Mutational analysis of a minibinder against the UPF0301 protein Hbal_1034

A surface that mixes hydrocarbon with charge asks a binder to cover nonpolar groups while leaving polar ones with water or a suitable partner. The site considered here, on the UPF0301 protein Hbal_1034 from Alphaproteobacteria, posed this problem, since its helices, strands and loops placed leucines alongside acidic side chains and accessible backbone.

The target sequence was: MEGSLKGKLLIALPTLKDPLFERAVILLCAHNEEHAMGIVINHAMTDIGCNELFDQLGMQNAPSTQVPLLLGGPVCPERGFVLHSDDYDAEGATASIMDGVCLTATEDVLLALASDTPPEKAVLALGYAGWGEGQLEEEIMENVWLVADASEALIYDKSYNTKWNRALASIGVSPENLNSQAGHA

The starting design, a 69-residue minibinder, was: MRLSLDEAADLFIEEMRARGLRARRHDGRVAVLAFREADGRREFYIFPFRSRDPEELLEIRERIYRVVR

Modelled complex:
């Protein structure tokens, strides 16, 4: 399929009523003819932080204390993924998602996060969002998602509740107008 | 299940550690870090849960064993 959306954001529109994706902002990490995969970047785990999780696992390292922990999506909710800056590369295991943003989902990145020289920026996600063949394209045509360019700043920012509005603003869309559309129907 | 929550959690942690996994209990919570070998690389999985019910430990154990198998 031409026109891969890898490295773009998907922005959940109000017509999407699935509670798992309410006002979600998703970074697409893979997109081809057979499937798409993305990580929700604005749903933080509110009852446990990455530092508390590392302490519980005995992996405490102070340099990595500020790594956010995200609910990345409902598929494989225990599988770990790290979005990180391109100053780290686990050869053969790190995928470039967009300029300055990479994805690693192997032990190598956990060891890096616990090291003296962790990636400059990182977020840890558990689980991901997935779409089957043709599903994402169909949902976009049905106005379930809007597409926007991603930025490092938005991906790594910790003001999670602002990301949906900011992503909409980046493509000139006001949340006010979306609610007006629902009211006019 | 007749074990107390603390006894069940302690046995679970002992079992996980005997299999070489990192498992820890902190303030009534348990977390297990597990790895799955794929093409010479180790995918990682984190199982955080609250130790509220011994049956939850059985379910989590089954999911962990599915990963490390």
């Amino acid at each position: 399929m031409e026109g891969s959306l890898k490295g773009k954001l998907l922005i959940a529109l109000p017509t999407l009523k699935d509670p798992l994706f309410e006002r979600a902002v998703i970074l697409l990490c893979a997109h081809n003819e057979e499937h798409a995969m993305g990580i929700v970047i604005n749903h933080a785990m509110t009852d446990i932080g990455c530092n508390e999780l590392f302490d519980q696992l005995g992996m405490q390292n102070a340099p990595s204390t500020q790594v956010p922990l995200l609910l990345g999506g409902p598929v494989c909710p225990e599988r770990g993924f790290v979005l990180h800056s391109d100053d780290y590369d686990a050869e053969g295991a790190t995928a470039s998602i967009m300029d300055g943003v990479c994805l690693t989902a192997t032990e190598d990145v956990l060891l890096a996060l616990a090291s003296d020289t962790p990636p400059e920026k990182a977020v840890l996600a558990l689980g991901y969002a997935g779409w089957g063949e043709g599903q994402l394209e169909e949902e976009i045509m049905e106005n379930v998602w809007l597409v926007a360019d991603a930025s490092e700043a938005l991906i790594y920012d910790k003001s999670y509740n602002t990301k949906w509005n900011r992503a909409l603003a980046s493509i000139g869309v006001s949340p006010e107008n979306l609610n007006s559309q629902a009211g006019h129907a | 299940m007749r074990l107390s929550l603390d006894e069940a959690a302690d046995l679970f942690i002992e079992e996980m550690r005997a299999r070489g996994l990192r498992a820890r209990r902190h303030d009534g919570r348990v977390a297990v870090l597990a790895f799955r070998e794929a093409d010479g690389r180790r995918e990682f999985y984190i199982f955080p849960f609250r130790s509220r019910d011994p049956e939850e430990l059985l379910e989590i154990r089954e999911r962990i064993y599915r990963v490390v198998r």

All structures and binding outcomes described here were computed, and none was measured. The binder faced the target mainly through three strands, with a further contact from its second helix. Each variant was made from the best design so far and compared with it, and a mutation was carried forward only if it improved predicted binding.

Computationally, the binder carrying Val32Leu, in the second strand, bound less well than the starting design. Valine had only grazed target Leu57, and leucine did no more against target Gln56. Binder Arg22 and His26 gained packing on target Leu57 and Glu52, respectively, but binder Ala31 lost its contact with Leu57. The larger side chain may have shifted its neighbours without adding useful surface itself.

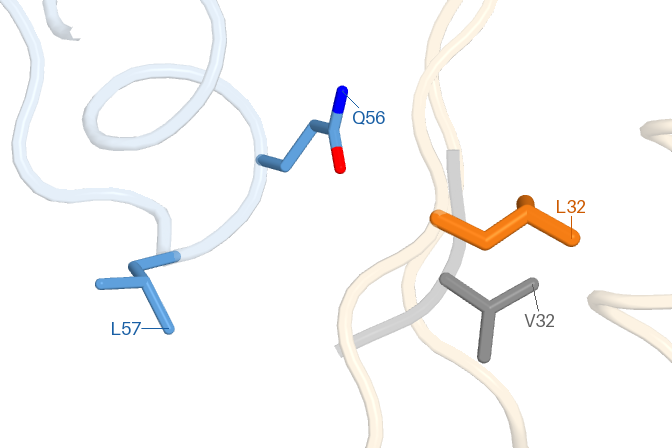
Val32Leu beside target Gln56 and Leu57, with the old side chain in gray, the new one in orange and target residues in blue. Only one of the repeated predictions is pictured each time, with dashes for its possible hydrogen bonds; the discussion ignores those that don't recur across predictions.

Arg22Tyr, in the first strand, was predicted to leave the strength of the interaction about the same. Arginine had rested against target Met59, whereas the aromatic ring lay on target Gln56 and Leu57. Binder Arg24 also lost its hydrogen bond to the backbone of target Asp55, so gains and losses apparently balanced.

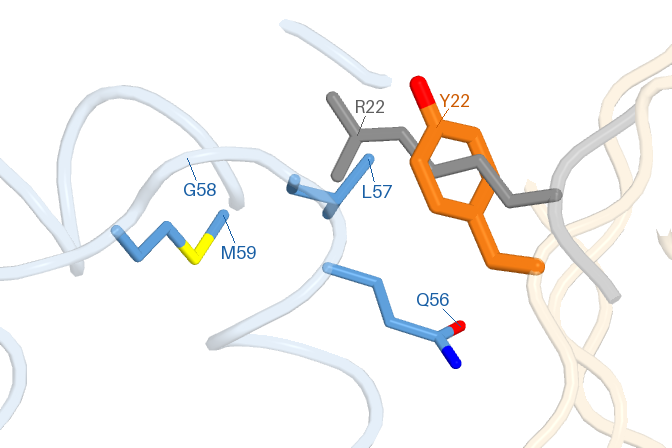
Arg22Tyr with target Gln56, Leu57, Gly58 and Met59.

The Phe47Lys variant, altered in the third strand, was compared with the starting design, and its predicted binding was worse. Both side chains lay against target Glu78, and lysine added a salt bridge to it, while binder Arg24 lost its packing on target Gln56. An ion pair must repay the cost of taking water from both charges, and this one may have been worth less than the broad nonpolar ring it replaced.

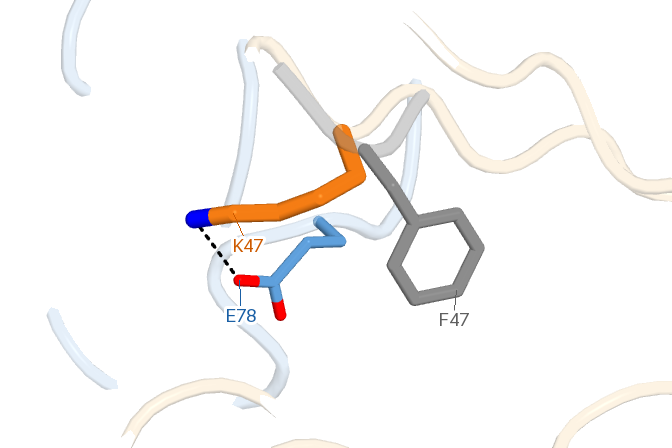
Phe47Lys beside target Glu78.

For Arg24Gln, in the first strand, the predicted outcome was no appreciable change in affinity. Glutamine preserved the packing on target Gln56 but lacked arginine's hydrogen bond to the backbone of target Asp55. Elsewhere, binder Phe44 reached target Phe81 and binder Ala31 parted from target Leu57. Neither the charge nor the hydrogen bond at position 24 appeared essential.

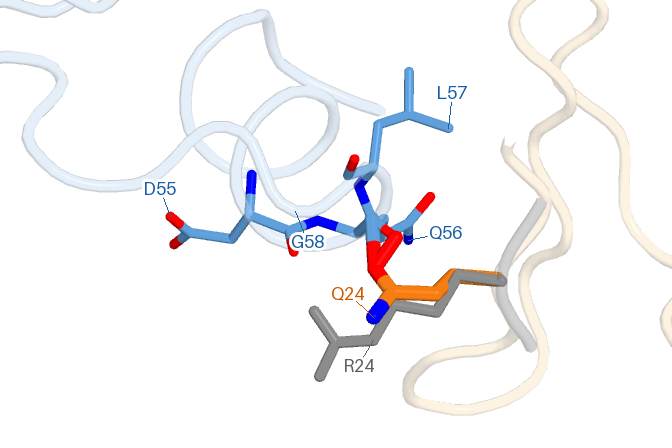
Arg24Gln with target Asp55, Gln56, Leu57 and Gly58.

With Arg41Met in place in the third strand, the binder was expected to hold the target about as well as before. Methionine lay against target Ala93 and Thr106 just as arginine had, suggesting that this contact did not require a positive charge.

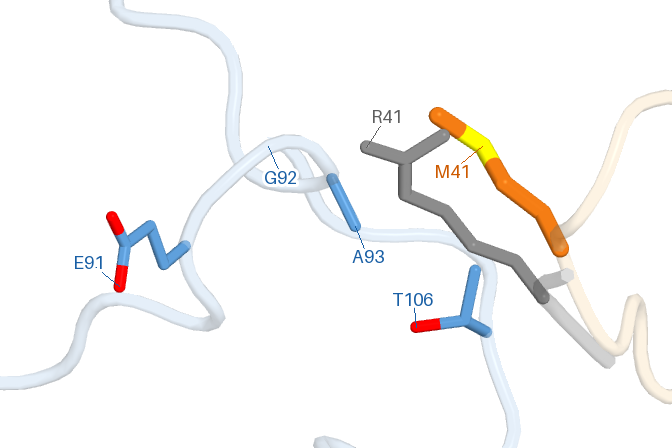
Arg41Met near target Glu91, Gly92, Ala93 and Thr106.

Arg24Gly was predicted to enhance affinity, and this variant became the best design so far. Removing the first-strand side chain abolished the hydrogen bond to target Asp55 and left only a glancing contact with target Gln56. Binder Arg22 now packed against target Leu57, while binder Arg29 gained packing on target Asp47 and lost its salt bridge to target Glu52. These contacts did not clearly explain the gain. Since glutamine had been neutral here, the small size or flexibility of glycine may have let nearby residues settle more favorably.

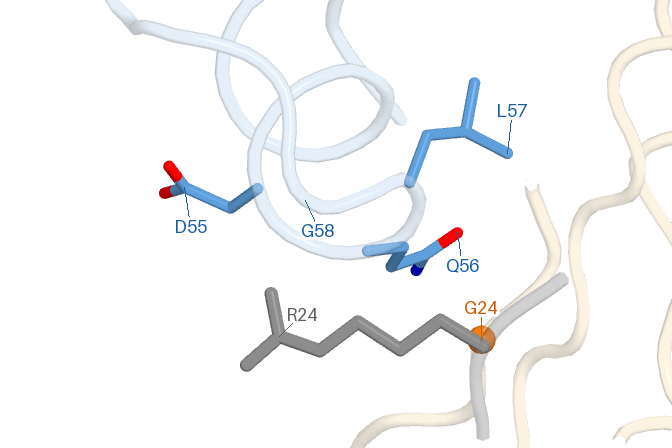
Arg24Gly with target Asp55, Gln56, Leu57 and Gly58.

In the calculations, the binder carrying Arg42Gly, in the third strand, bound less favorably than the Gly24 design from which it was made. Arginine had engaged target Glu107 through packing, a salt bridge and a hydrogen bond between the two backbones. Glycine merely brushed target Ala105, Thr106 and Glu107, and binder Arg41 lost its packing on Thr106. Glycine can form backbone hydrogen bonds, so the loss of this one suggested that the side chain had helped hold the strand in position.

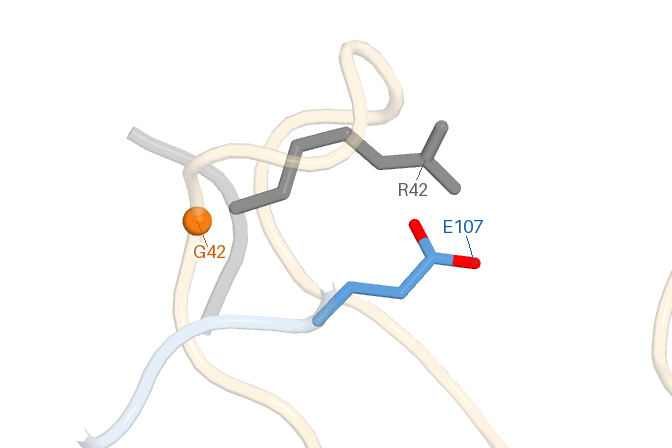
Arg42Gly beside target Glu107.

Ile46Arg, further along the third strand, was predicted to weaken the interaction greatly. Isoleucine had nestled against target Leu53 and Leu126 while its backbone hydrogen-bonded to that of target Glu78. The arginine variant could not be placed reliably on the target, so its contacts were unknown. A likely cause was the cost of forcing a long, charged group onto a patch of leucines.

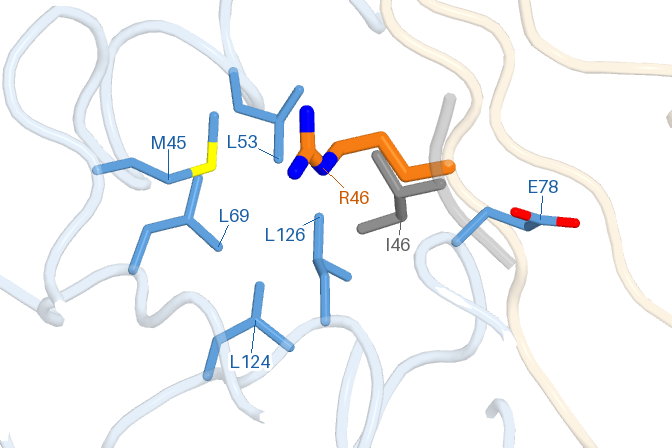
Ile46Arg, laid onto the earlier design's pose, among target Met45, Leu53, Leu69, Glu78, Leu124 and Leu126.

When the Arg41Glu variant was set against the best design so far, its modelled binding was equivalent. Glutamate retained the contacts with target Ala93 and Thr106, and binder Arg29 gained packing on target Ile48. Positive, neutral and negative residues had thus served alike at position 41, probably because each offered a stretch of aliphatic carbon to the same surface.

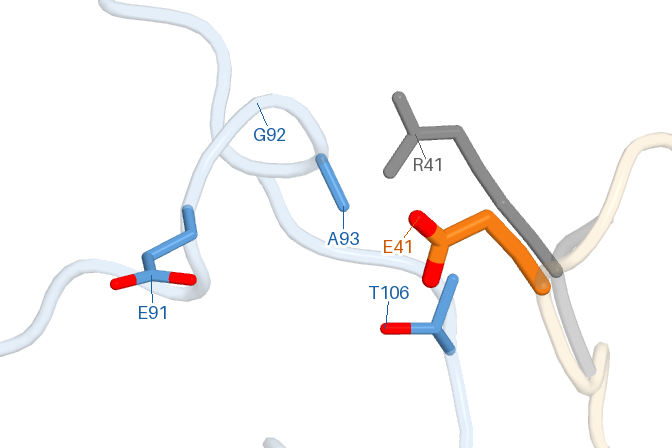
Arg41Glu near target Glu91, Gly92, Ala93 and Thr106.

For Phe47Lys, now made alongside Gly24, the predicted outcome was a large loss of affinity. Lysine took over the ring's contact with target Glu78, this time without a salt bridge. Binder Arg50 gained packing on target Met45, but binder Arg22 lost its contacts with target Leu57 and Met59 and its hydrogen bond to the backbone of target Gly58. First-strand contacts had suffered in both backgrounds, so the phenylalanine may have helped set the orientation of the whole binder.

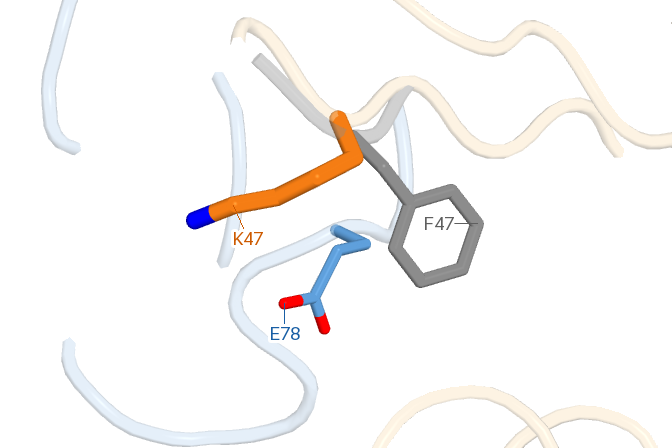
Phe47Lys in the Gly24 design, beside target Glu78.

With Phe44Gly in the middle of the third strand, the binder was expected to bind less well. The ring had touched target Gly80, Ala105, Thr106, Leu110 and Leu124. Glycine kept the backbone hydrogen bond to Gly80 and added one to Ala105, but all of the ring's packing disappeared. Binder Leu33 also parted from target Leu110, and binder Arg29 stopped packing on target Asp47. Backbone pairing apparently could not replace the burial of a large hydrophobic group.

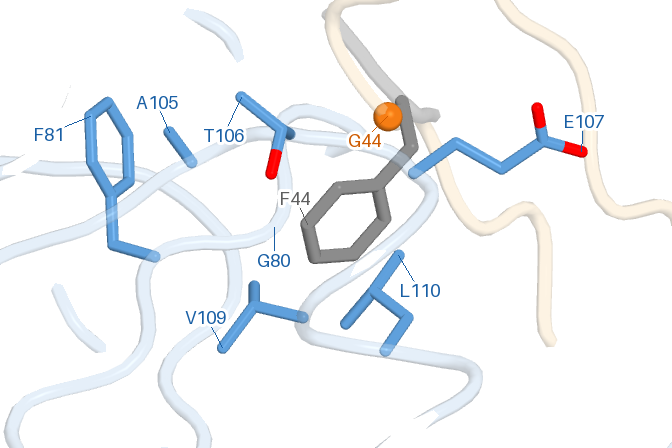
Phe44Gly among target Gly80, Phe81, Ala105, Thr106, Glu107, Val109 and Leu110.

Glu43Ser, also in the third strand, was predicted to be neutral for affinity. Glutamate had lain against target Arg79 and formed a salt bridge with it, whereas serine scarcely reached target Arg79, Ala105 and Thr106. The ion pair seemed to contribute little, as is common when water competes for both partners.

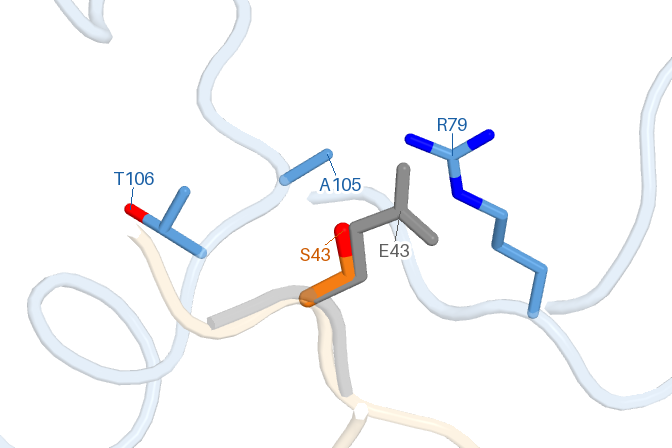
Glu43Ser with target Arg79, Ala105 and Thr106.

Computationally, the binder carrying Arg42Lys bound comparably to the best design so far. Lysine lost the salt bridge to target Glu107 but kept both the packing and the backbone hydrogen bond with that residue. Read together with the glycine variant, this suggested that position 42 depended more on a long side chain supporting the backbone pairing than on the ion pair.

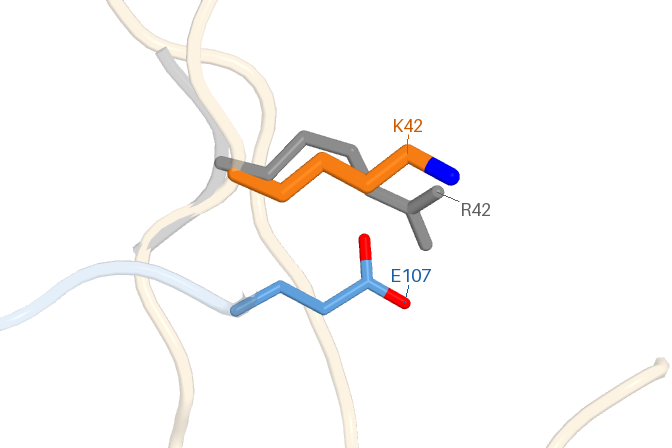
Arg42Lys beside target Glu107.

Arg29Glu, in the second strand, left the predicted strength of the interaction essentially unchanged. Arginine had packed against target Asp47 and hydrogen-bonded to its backbone, and the new residue instead made a backbone hydrogen bond to target Gln56. Tolerance of a charge reversal near an acidic residue implied that this part of the binder had room to rearrange.

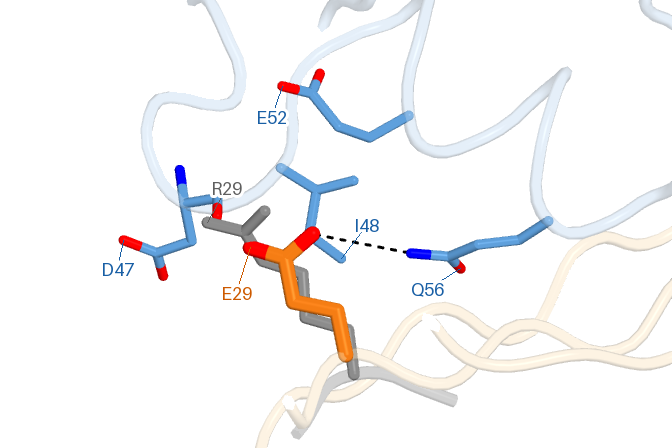
Arg29Glu with target Asp47, Ile48, Glu52 and Gln56.

The Arg63Asn variant, altered in the second helix, was judged equivalent in predicted binding to the best design so far. The salt bridge to target Glu78 vanished, and asparagine found no lasting partner on the target. Binder Pro48 and Phe49 gained packing on target Leu53, with Phe49 also reaching target Ile48, while binder Arg29 and Ala31 let go of target Asp47 and Leu57, respectively. Either the salt bridge mattered little or the new nonpolar contacts offset the losses.

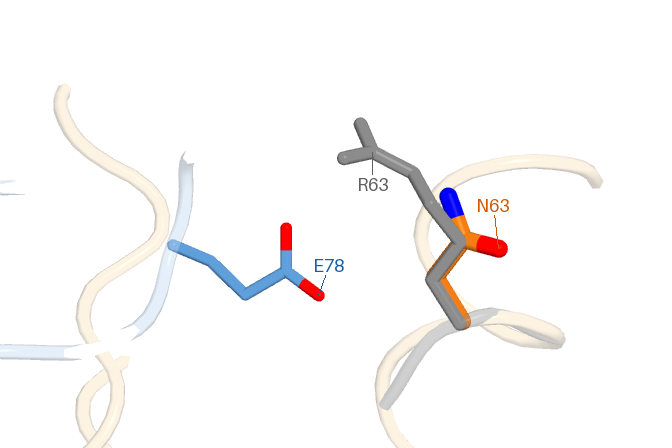
Arg63Asn beside target Glu78.

For Phe44Tyr, the prediction was a loss of affinity. Tyrosine kept the backbone pairing with target Gly80 and every packing partner of phenylalanine, and it added a hydrogen bond to the backbone of target Phe81. The contacts alone therefore did not explain the result. Burying the hydroxyl may have cost more in lost hydration or crowding than the bond returned, which, together with the glycine result, pointed to a pocket suited to an unsubstituted ring.

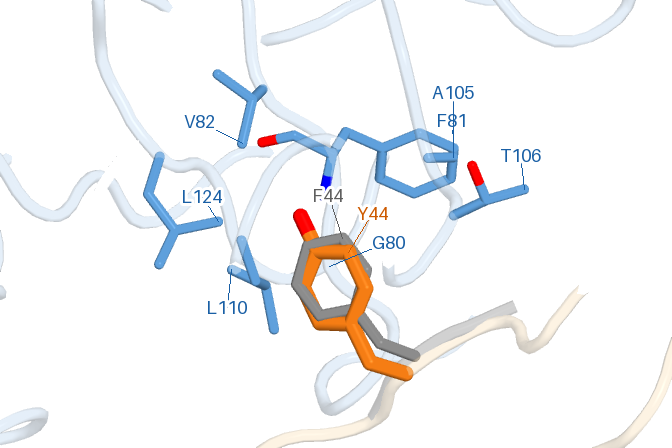
Phe44Tyr among target Gly80, Phe81, Val82, Ala105, Thr106, Leu110 and Leu124.

With Ile46Lys in place, the binder was expected to bind far worse. No dependable bound arrangement emerged to compare with isoleucine's packing on target Leu53 and Leu126 or its backbone bond to target Glu78. Lysine thus behaved like arginine, strengthening the inference that this hydrophobic patch could not accommodate a long, positively charged side chain.

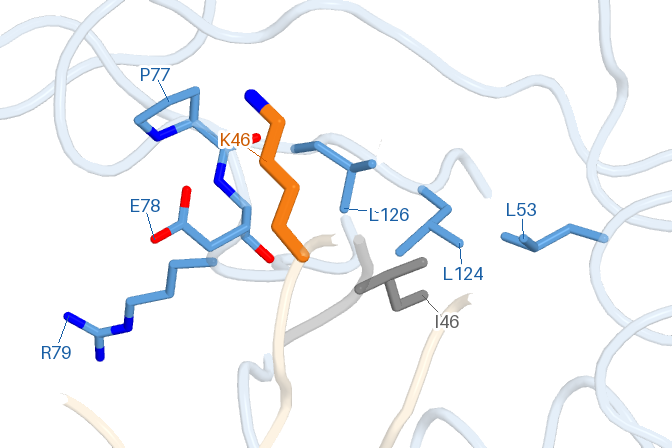
Ile46Lys, laid onto the earlier design's pose, among target Leu53, Pro77, Glu78, Arg79, Leu124 and Leu126.

Ala23Tyr, in the first strand, was predicted to enhance affinity and was carried forward. Alanine had only skimmed target Gln56 and Leu57, whereas tyrosine made a backbone hydrogen bond to Gln56. Binder Arg22 gave up target Leu57, Gly58 and Met59 for a hydrogen bond to the Gln56 backbone, and binder His26 and Ala31 gained packing on target Ile48 and Gly49, respectively. Because the ring showed no packing of its own on the target, the benefit may have come from a repositioning of the first two strands.

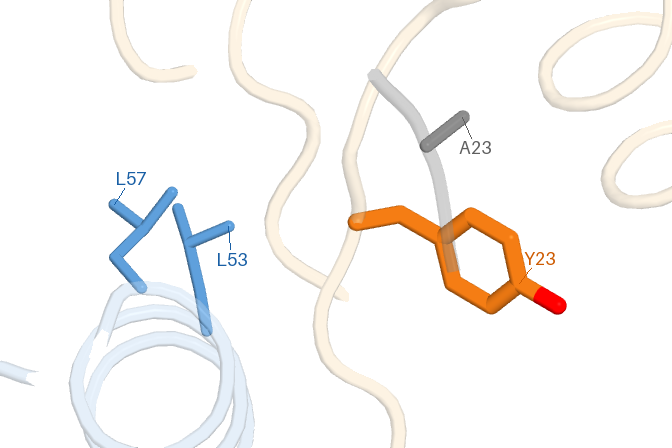
Ala23Tyr with target Leu53 and Leu57.

The best design overall combined Arg24Gly and Ala23Tyr. Its predicted binding was far better than that of the starting design, and its interface was modelled with confidence.

Its sequence was: MRLSLDEAADLFIEEMRARGLRYGRHDGRVAVLAFREADGRREFYIFPFRSRDPEELLEIRERIYRVVR

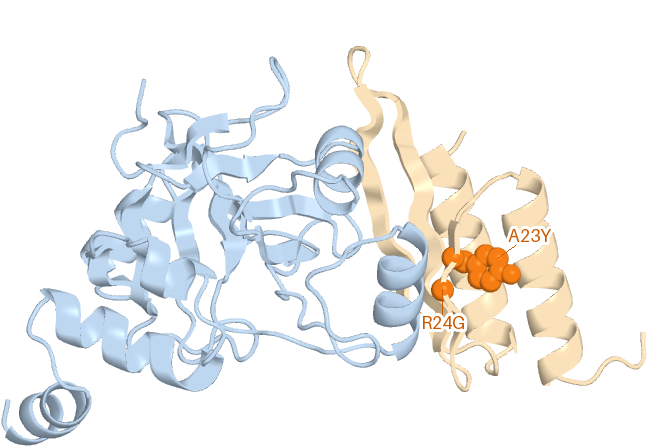
The final complex, with the target in pale blue, the binder in pale orange and the changes from the start, Ala23Tyr and Arg24Gly, as orange spheres.

Taken together, the predictions favored a binder whose third strand paired with the target backbone at Glu107, Gly80 and Glu78, through binder positions 42, 44 and 46. They preferred a long side chain such as arginine or lysine at 42, phenylalanine at 44 in the pocket lined by target Leu110 and Leu124, hydrophobic isoleucine at 46 against target Leu53 and Leu126, and phenylalanine at 47 over target Glu78. The gains came from the first strand, where tyrosine at 23 and glycine at 24 were favored near target Gln56.

Binder positions 22, 29, 41, 43 and 63 tolerated the mutations tried, and individual salt bridges were a poor guide to predicted affinity despite the acidic surface. The predictions disfavored leucine at 32, glycine at 42 or 44, an added hydroxyl at 44 and, most strongly, a positive charge in place of the nonpolar side chains at 46 and 47.